The target was pyrrolidone-carboxylate peptidase from Bacillota: MKILLTGFEPFGGETINPALESVKRLHGLTIAGAQLLAVELPVAWNTAMPQLIAAIDQHQPDAIISIGQAGGRAKITPEYIGINIMNGKDNEGVVKNEEPIAPDGPDGYFATLPVSRMVEAMKAARIPAAISYTAGTYLCNYMAYAVRHHIVSHGLNIKSGFIHIPYLPEQVINKPTNTPSMPLETIVAGLKECIKVIAAE

The starting design was a 72-residue minibinder: QEDEEQTEEQRQAFDNYSKLVRERTQRRRERRREVERRIGGGAAAEAALEAYEPVDVEFEARIARAQAALYQ

Modelled complex:
């Protein structure tokens, strides 16, 4: 079994991205019989999916777990749905103004990862987790939607979904007093619980 | 578990690849700025950038080698 893990480059003035740091820690490992391969993606509307498609073609994965930073969240949050909207300015300077990801596509795609069982496994391991019902409208939501759209459009047998994770403690030192964070070790342990659930399907 | 630990070589290979990805993003950002200075933003700029993407063959080869090192 082969699982791609995706993490974005730093954005929004951050010098690190907790998702990238997490997938770097997991890259090359085997967990519950699943081989883990990390893919770093640009924060770029026009190039993120082409690079992931190249990785899909190269590695022929059984599952794709896209992981992203959700500043202000205190829990690990697997996303239930990606919606057909792009909004914001990316790291290459490309601006989207509430535009469809796929003009002829559905309004949304549900994750095909077992998000409820992933959350329950993390909670059983004493790791804060909850299902999220909005990934926003930036690159993270774009991945949640576009990966599913690519899979469906090409008839691929791949499970996919998106997991939002908190800031790392080092990112919040100079942020407002009540900004939550989660240690990288806790995030990685939570992601390992998700991988075990996915591998068992 | 022991199978769940990376080598220092794997960490370094990923850091090298990450540097090149950031450089590619910066190059694309600079190219966009140049096009926008010449013809303005919006649909005209998007069309011009889509119609022509310069290829630095040596740089793309560096990225490809760095990526291959991740998956050995």
């Amino acid at each position: 079994m082969k699982i791609l893990l995706t993490g974005f480059e730093p954005f929004g003035g951050e010098t690190i991205n907790p998702a990238l740091e997490s997938v770097k820690r997991l890259h090359g490992l085997t967990i519950a019989g699943a081989q883990l391969l990390a893919v770093e993606l640009p924060v770029a509307w026009n190039t993120a999916m082409p690079q992931l498609i190249a990785a899909i073609d190269q590695h022929q994965p059984d599952a794709i777990i896209s992981i992203g930073q959700a500043g202000g969240r205190a829990k690990i949050t697997p996303e239930y749905i990606g919606i057909n909207i792009m909004n914001g300015k990316d790291n290459e300077g490309v601006v989207k103004n509430e535009e469809p990801i796929a003009p002829d596509g559905p309004d949304g795609y549900f994750a095909t990862l077992p998000v409820s069982r992933m959350v329950e496994a993390m909670k059983a391991a004493r790791i804060p987790a909850a299902i999220s019902y909005t990934a926003g409208t930036y690159l993270c939501n774009y991945m949640a939607y576009a990966v599913r759209h690519h899979i469906v459009s090409h008839g691929l047998n791949i499970k996919s979904g998106f997991i939002h994770i908190p800031y790392l403690p080092e990112q919040v030192i100079n942020k407002p007093t009540n900004t939550p964070s989660m240690p990288l070790e806790t995030i990685v342990a939570g992601l390992k619980e998700c991988i075990k659930v996915i591998a068992a399907e | 578990q022991e199978d769940e630990e990376q080598t220092e070589e794997q960490r370094q290979a990923f850091d090298n690849y990450s540097k090149l990805v950031r450089e590619r993003t910066q190059r694309r950002r600079e190219r966009r700025r140049e096009v926008e200075r010449r013809i303005g933003g919006g649909a005209a700029a998007e069309a011009a950038l889509e119609a022509y993407e310069p290829v630095d063959v040596e740089f793309e080869a560096r990225i490809a080698r760095a990526q291959a090192a991740l998956y050995q």

The binder's first helix lay across the site. Phe14 sat against target Lys24, His27, Ala38 and Glu40, and Asp15 formed a salt bridge with that lysine. Further along, binder Thr25 and several arginines met the target loops bearing Glu9 and Asn91 to Val94. Both binder tails lay near target His27. All structures and binding changes here were computed, not measured.

## Mutant 1

With binder glutamate 2 changed to aspartate and aspartate 3 to serine, predicted recognition of the target equalled that of the template, the best design so far. Asp2 reached the backbone of target Ala32 and Gly33, and Ser3 hydrogen-bonded to target Thr30. These peripheral contacts apparently added little, and neither mutation was kept.

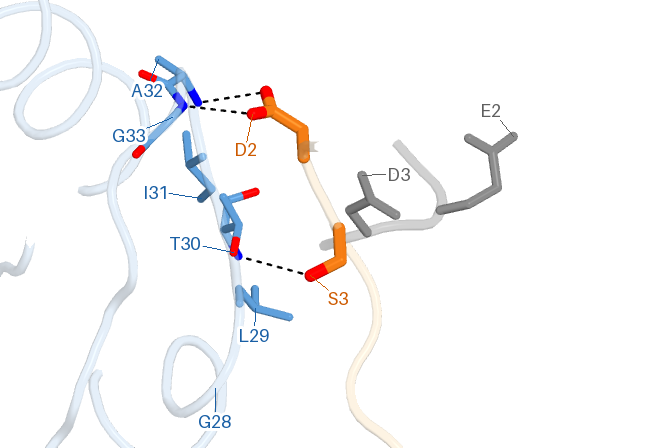
Binder Asp2 and Ser3 near target Thr30 to Gly33, with old side chains gray, new ones orange and target residues blue. Throughout, dashed lines are the polar contacts of just the one model drawn; the text counts only contacts that most of the models share.

## Mutant 2

Changing phenylalanine 14 to methionine and glutamate 46 to proline greatly reduced predicted binding. The mutant could not be placed reliably on the target. Methionine removed a well-packed ring, while proline may have disrupted the second helix, where Glu46 had made no lasting target contact.

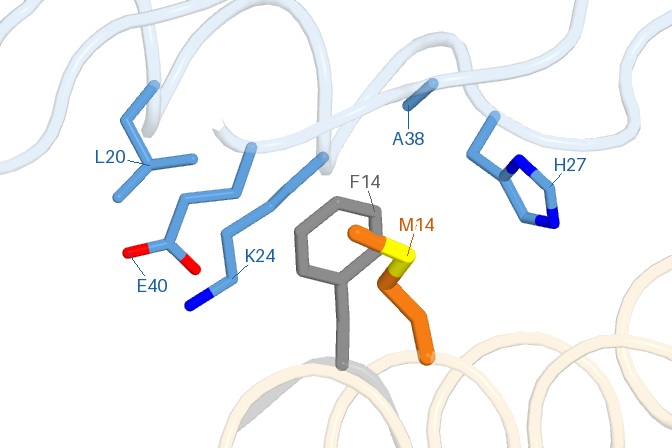
Phenylalanine 14 to methionine, with target Lys24, His27, Ala38 and Glu40.

## Mutant 3

For predicted binding, serine 18 to threonine with arginine 22 to histidine was harmful. Ser18 had hydrogen-bonded to target Lys24 and Glu40, whereas threonine held only the glutamate. The shorter His22 lost arginine's packing on target Pro10 and merely grazed Glu9.

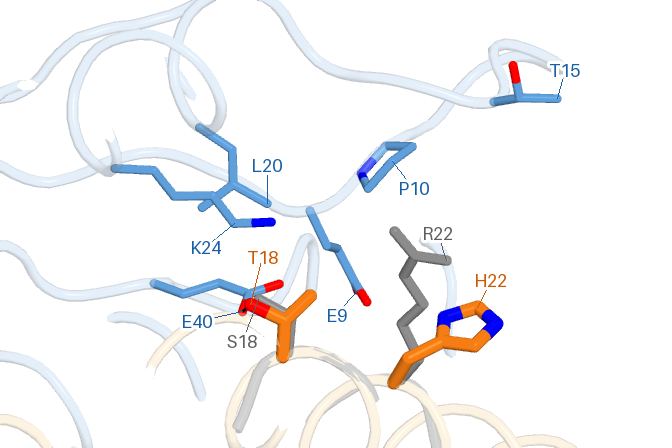
Binder Thr18 and His22, with target Glu9, Pro10, Lys24 and Glu40.

## Mutant 4

The modeled complex suggested that arginine 24 to glutamine with arginine 29 to threonine loosened binding. Gln24 gained a hydrogen bond to target Gln51. Thr29 kept the bond to target Asn91 and removed a positive charge near Lys89, but no longer packed against Glu92. Binder Tyr71 also lost contacts, which may have helped outweigh the gains.

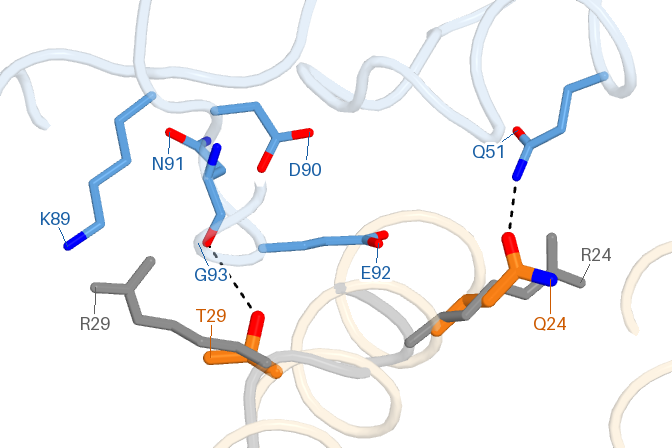
Binder Gln24 and Thr29, with target Gln51, Lys89, Asn91 and Glu92.

## Mutant 5

With valine 21 changed to tryptophan and arginine 29 to methionine, predicted recognition was poorer than in the template. Tryptophan extended valine's packing on target Glu40 to Leu41, Pro42 and Gln51. Met29 still lay against target Glu92, but lost the hydrogen bond to Asn91. Added bulk perhaps could not replace polar complementarity at this acidic loop.

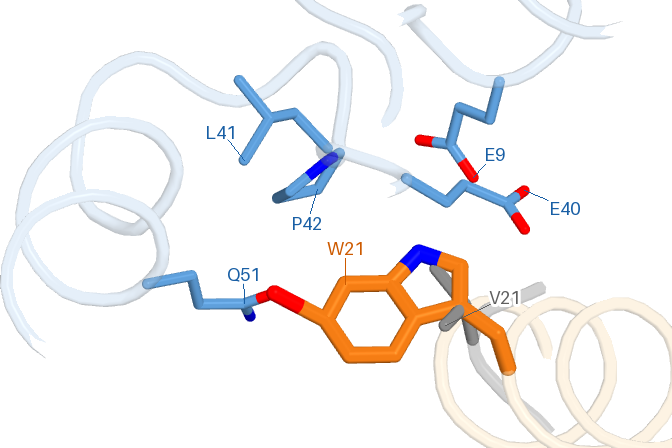
Valine 21 to tryptophan, with target Glu40, Leu41, Pro42 and Gln51.

## Mutant 6

Glutamate 4 to tryptophan with phenylalanine 14 to methionine reduced predicted binding. Trp4, like the glutamate, only brushed the target. Met14 retained target Lys24 and His27 but lost Ala38 and Glu40, suggesting that a flexible chain covered this patch less well than a flat ring.

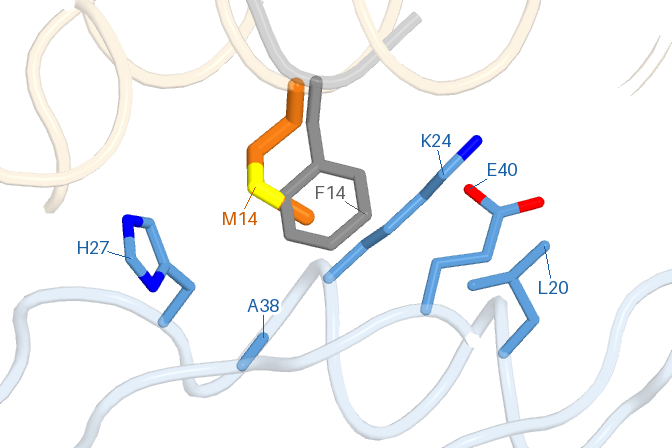
Phenylalanine 14 to methionine, beside target Leu20, Lys24, His27, Ala38 and Glu40.

## Mutant 7

For predicted binding, arginine 11 to alanine with phenylalanine 14 to tyrosine was very harmful. No dependable binding arrangement emerged. Arg11 had made no sustained target contact, so I would suspect that tyrosine's hydroxyl did not fit the patch around target Ala38, although the arginine could have mattered indirectly.

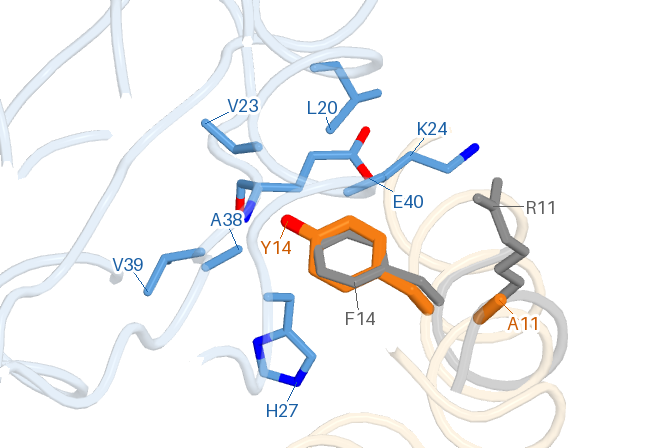
Binder Ala11 and Tyr14, with target Val23, Lys24, His27 and Ala38.

## Mutant 8

The modeled complex suggested that glutamine 10 to tyrosine with leucine 70 to isoleucine tightened binding. Tyr10 packed against target His27, which glutamine had hardly reached. Ile70 kept its backbone hydrogen bond to that histidine and added packing. Enclosing the imidazole probably outweighed the hydrogen bonds lost by binder Gln6. Both mutations entered the template.

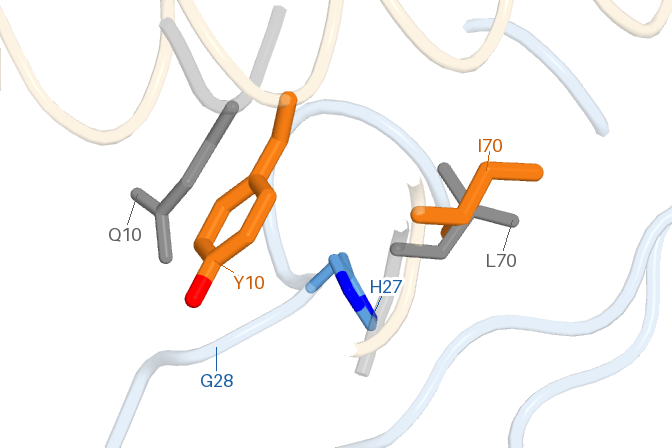
Binder Tyr10 and Ile70, with target His27 and Gly28.

## Mutant 9

With tyrosine 17 changed to histidine and arginine 32 to methionine, predicted recognition was far poorer than in the template. His17 lost tyrosine's contact with target Glu40. Met32 touched only target Gly93, giving up Val94 and a hydrogen bond to the Glu92 backbone that its side chain could not donate.

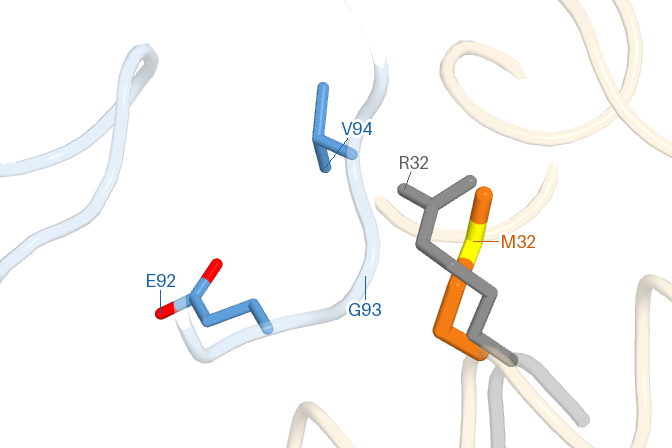
Arginine 32 to methionine, with target Glu92, Gly93 and Val94.

## Mutant 10

Arginine 28 to lysine with arginine 32 to tryptophan sharply reduced predicted binding. Lys28 preserved the salt bridge to target Glu92. Trp32 still packed on target Gly93 and Val94, its backbone partner moving from Glu92 to Gly93. Such modest contact changes did not explain so large a drop.

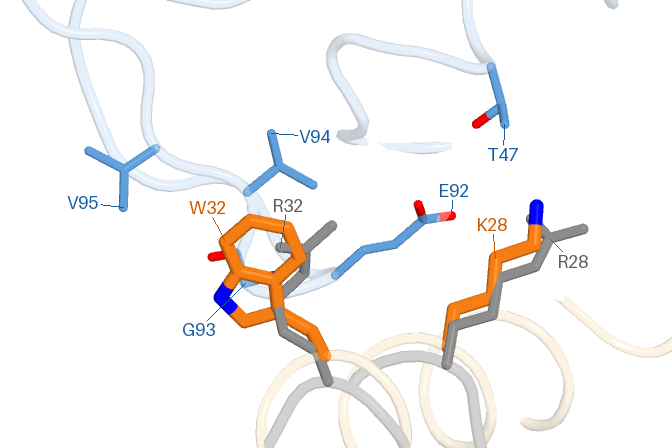
Binder Lys28 and Trp32, with target Glu92, Gly93 and Val94.

## Mutant 11

For predicted binding, tyrosine 17 to glutamine with tyrosine 71 to proline was beneficial. Tyr17 had simply rested on target Glu40; glutamine hydrogen-bonded to its backbone and also packed on Val39. An amide suits such a strand edge. Pro71 gave up tyrosine's contacts with target His27, Ala38 and His59, but the binder shifted, restoring Gln6's hydrogen bonds and bringing Phe14 against target Leu20. Either mutation could have driven the gain, and both entered the template.

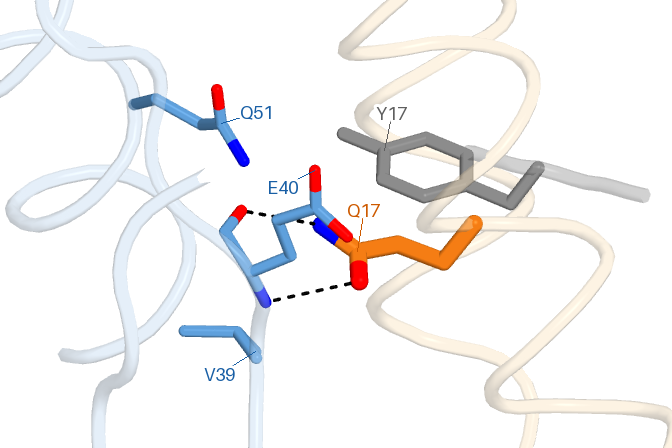
Tyrosine 17 to glutamine, with target Val39, Glu40 and Gln51.

## Mutant 12

The modeled complex suggested that glutamate 2 to aspartate with glutamine 67 to leucine loosened binding. Asp2 again picked up peripheral contacts. Gln67, on the second helix, had hydrogen-bonded to target Gln51 and Gln58. Leucine packed on target Val39 and His59 instead, and losing the amide's bonds seemed the likelier cause.

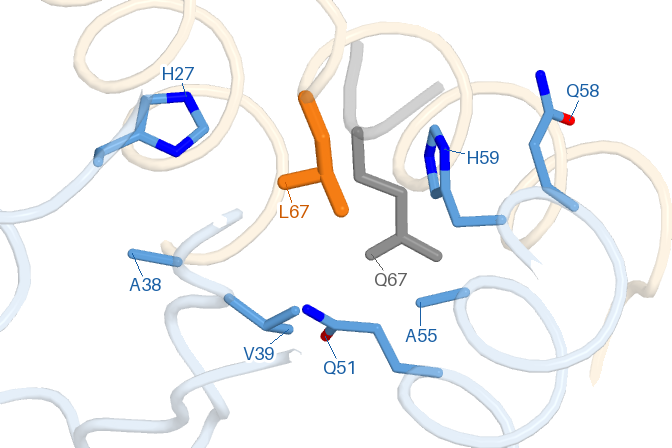
Glutamine 67 to leucine, with target Val39, Gln51, Gln58 and His59.

## Mutant 13

With threonine 25 changed to histidine and arginine 29 to glutamate, predicted recognition was much poorer than in the template. The mutant's placement was uncertain. Thr25 had hydrogen-bonded to target Glu9 and packed on Asn91, where histidine may have been too large. Glu29 would also have put a negative charge beside target Glu92.

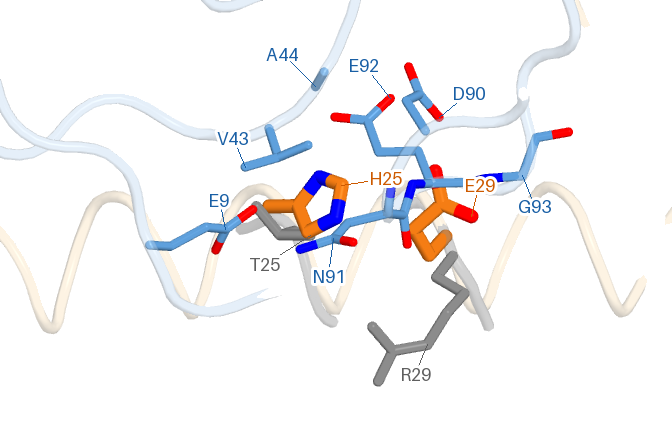
Binder His25 and Glu29 laid onto the template's pose, with target Glu9, Asn91 and Glu92.

## Mutant 14

Glutamate 2 to aspartate with isoleucine 70 to leucine did essentially nothing to predicted binding. Asp2 once more reached target Ile31 and Ala32. Leu70 kept target Leu37 and exchanged His59 for His27, so either aliphatic side chain seemed acceptable. The template was unchanged.

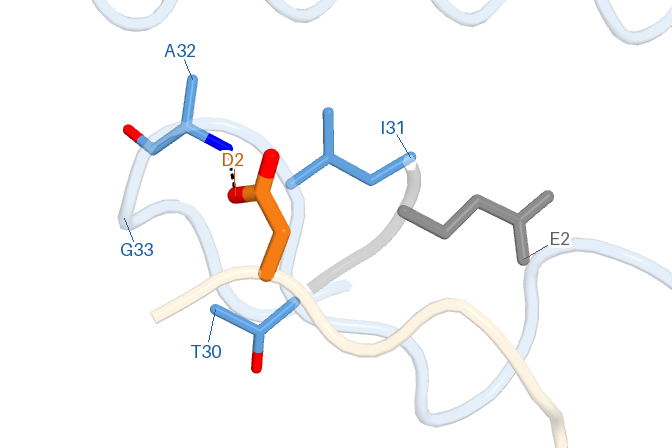
Glutamate 2 to aspartate near target Thr30 to Gly33, with the old binder laid onto the new pose.

## Mutant 15

For predicted binding, arginine 28 to lysine with isoleucine 63 to leucine was harmful. Lys28 still packed on target Thr47 and Glu92, but this time lost the salt bridge. Leu63 largely withdrew from target Gln51. Both conservative mutations thus cost an interaction.

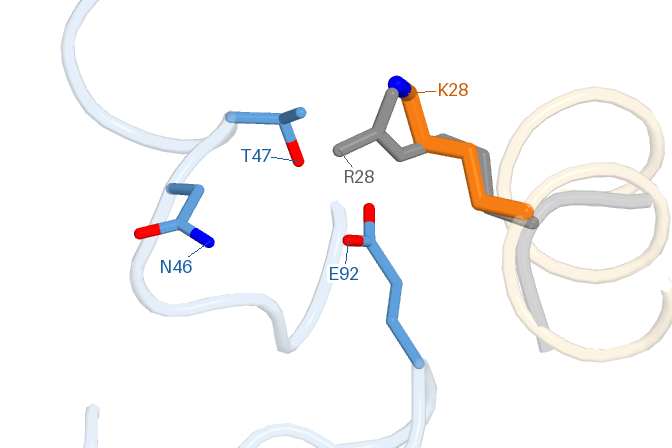
Arginine 28 to lysine, with target Asn46, Thr47 and Glu92.

## Mutant 16

The modeled complex suggested that glutamine 17 to tyrosine with threonine 25 to histidine greatly loosened binding. No trustworthy pose was found. Tyrosine removed the amide that had bonded to target Glu40, but earlier templates had tolerated it. His25 had now appeared in both this mutant and mutant 13, making it the stronger suspect.

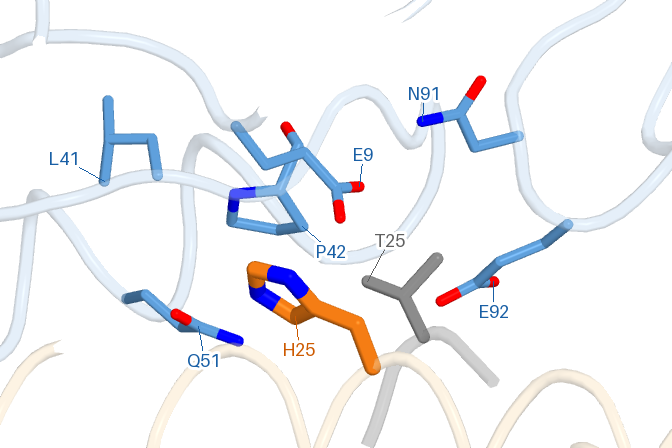
Threonine 25 to histidine, with target Glu9, Asn91 and Glu92.

## What the target wanted

The best design was mutant 11, carrying Tyr10, Gln17, Ile70 and Pro71. Its interface was confidently modeled and its predicted binding far better than the start's: QEDEEQTEEYRQAFDNQSKLVRERTQRRRERRREVERRIGGGAAAEAALEAYEPVDVEFEARIARAQAAIPQ

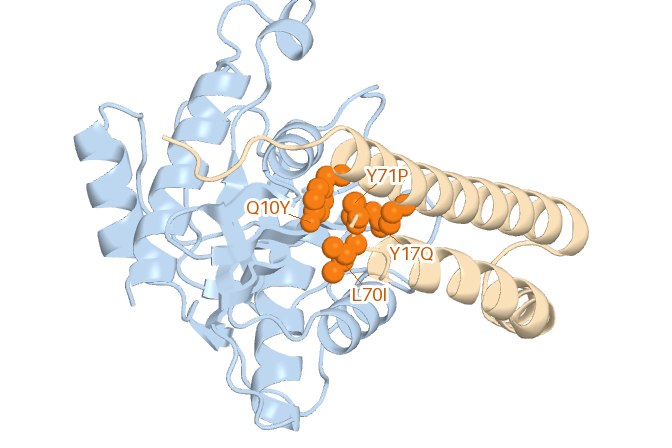
The final complex, target pale blue and binder pale orange, with changed side chains as orange spheres.

Because mutations came in pairs, individual preferences remained inferences. The predictions favored binder Phe14 on the patch around target Ala38, Tyr10 against target His27, and an aliphatic residue at 70 against target Leu37. They favored amides at binder 17 and 67, bonding to the target's Glu40 backbone and to its Gln51 and Gln58, respectively. They also favored a small hydroxyl residue at binder 25 for target Glu9, and arginines at 28, 29 and 32 along the target's Glu92 loop. The changes to avoid, by these predictions, were replacing Phe14, putting histidine at 25, and trading those arginines or Gln67 for hydrophobic packing.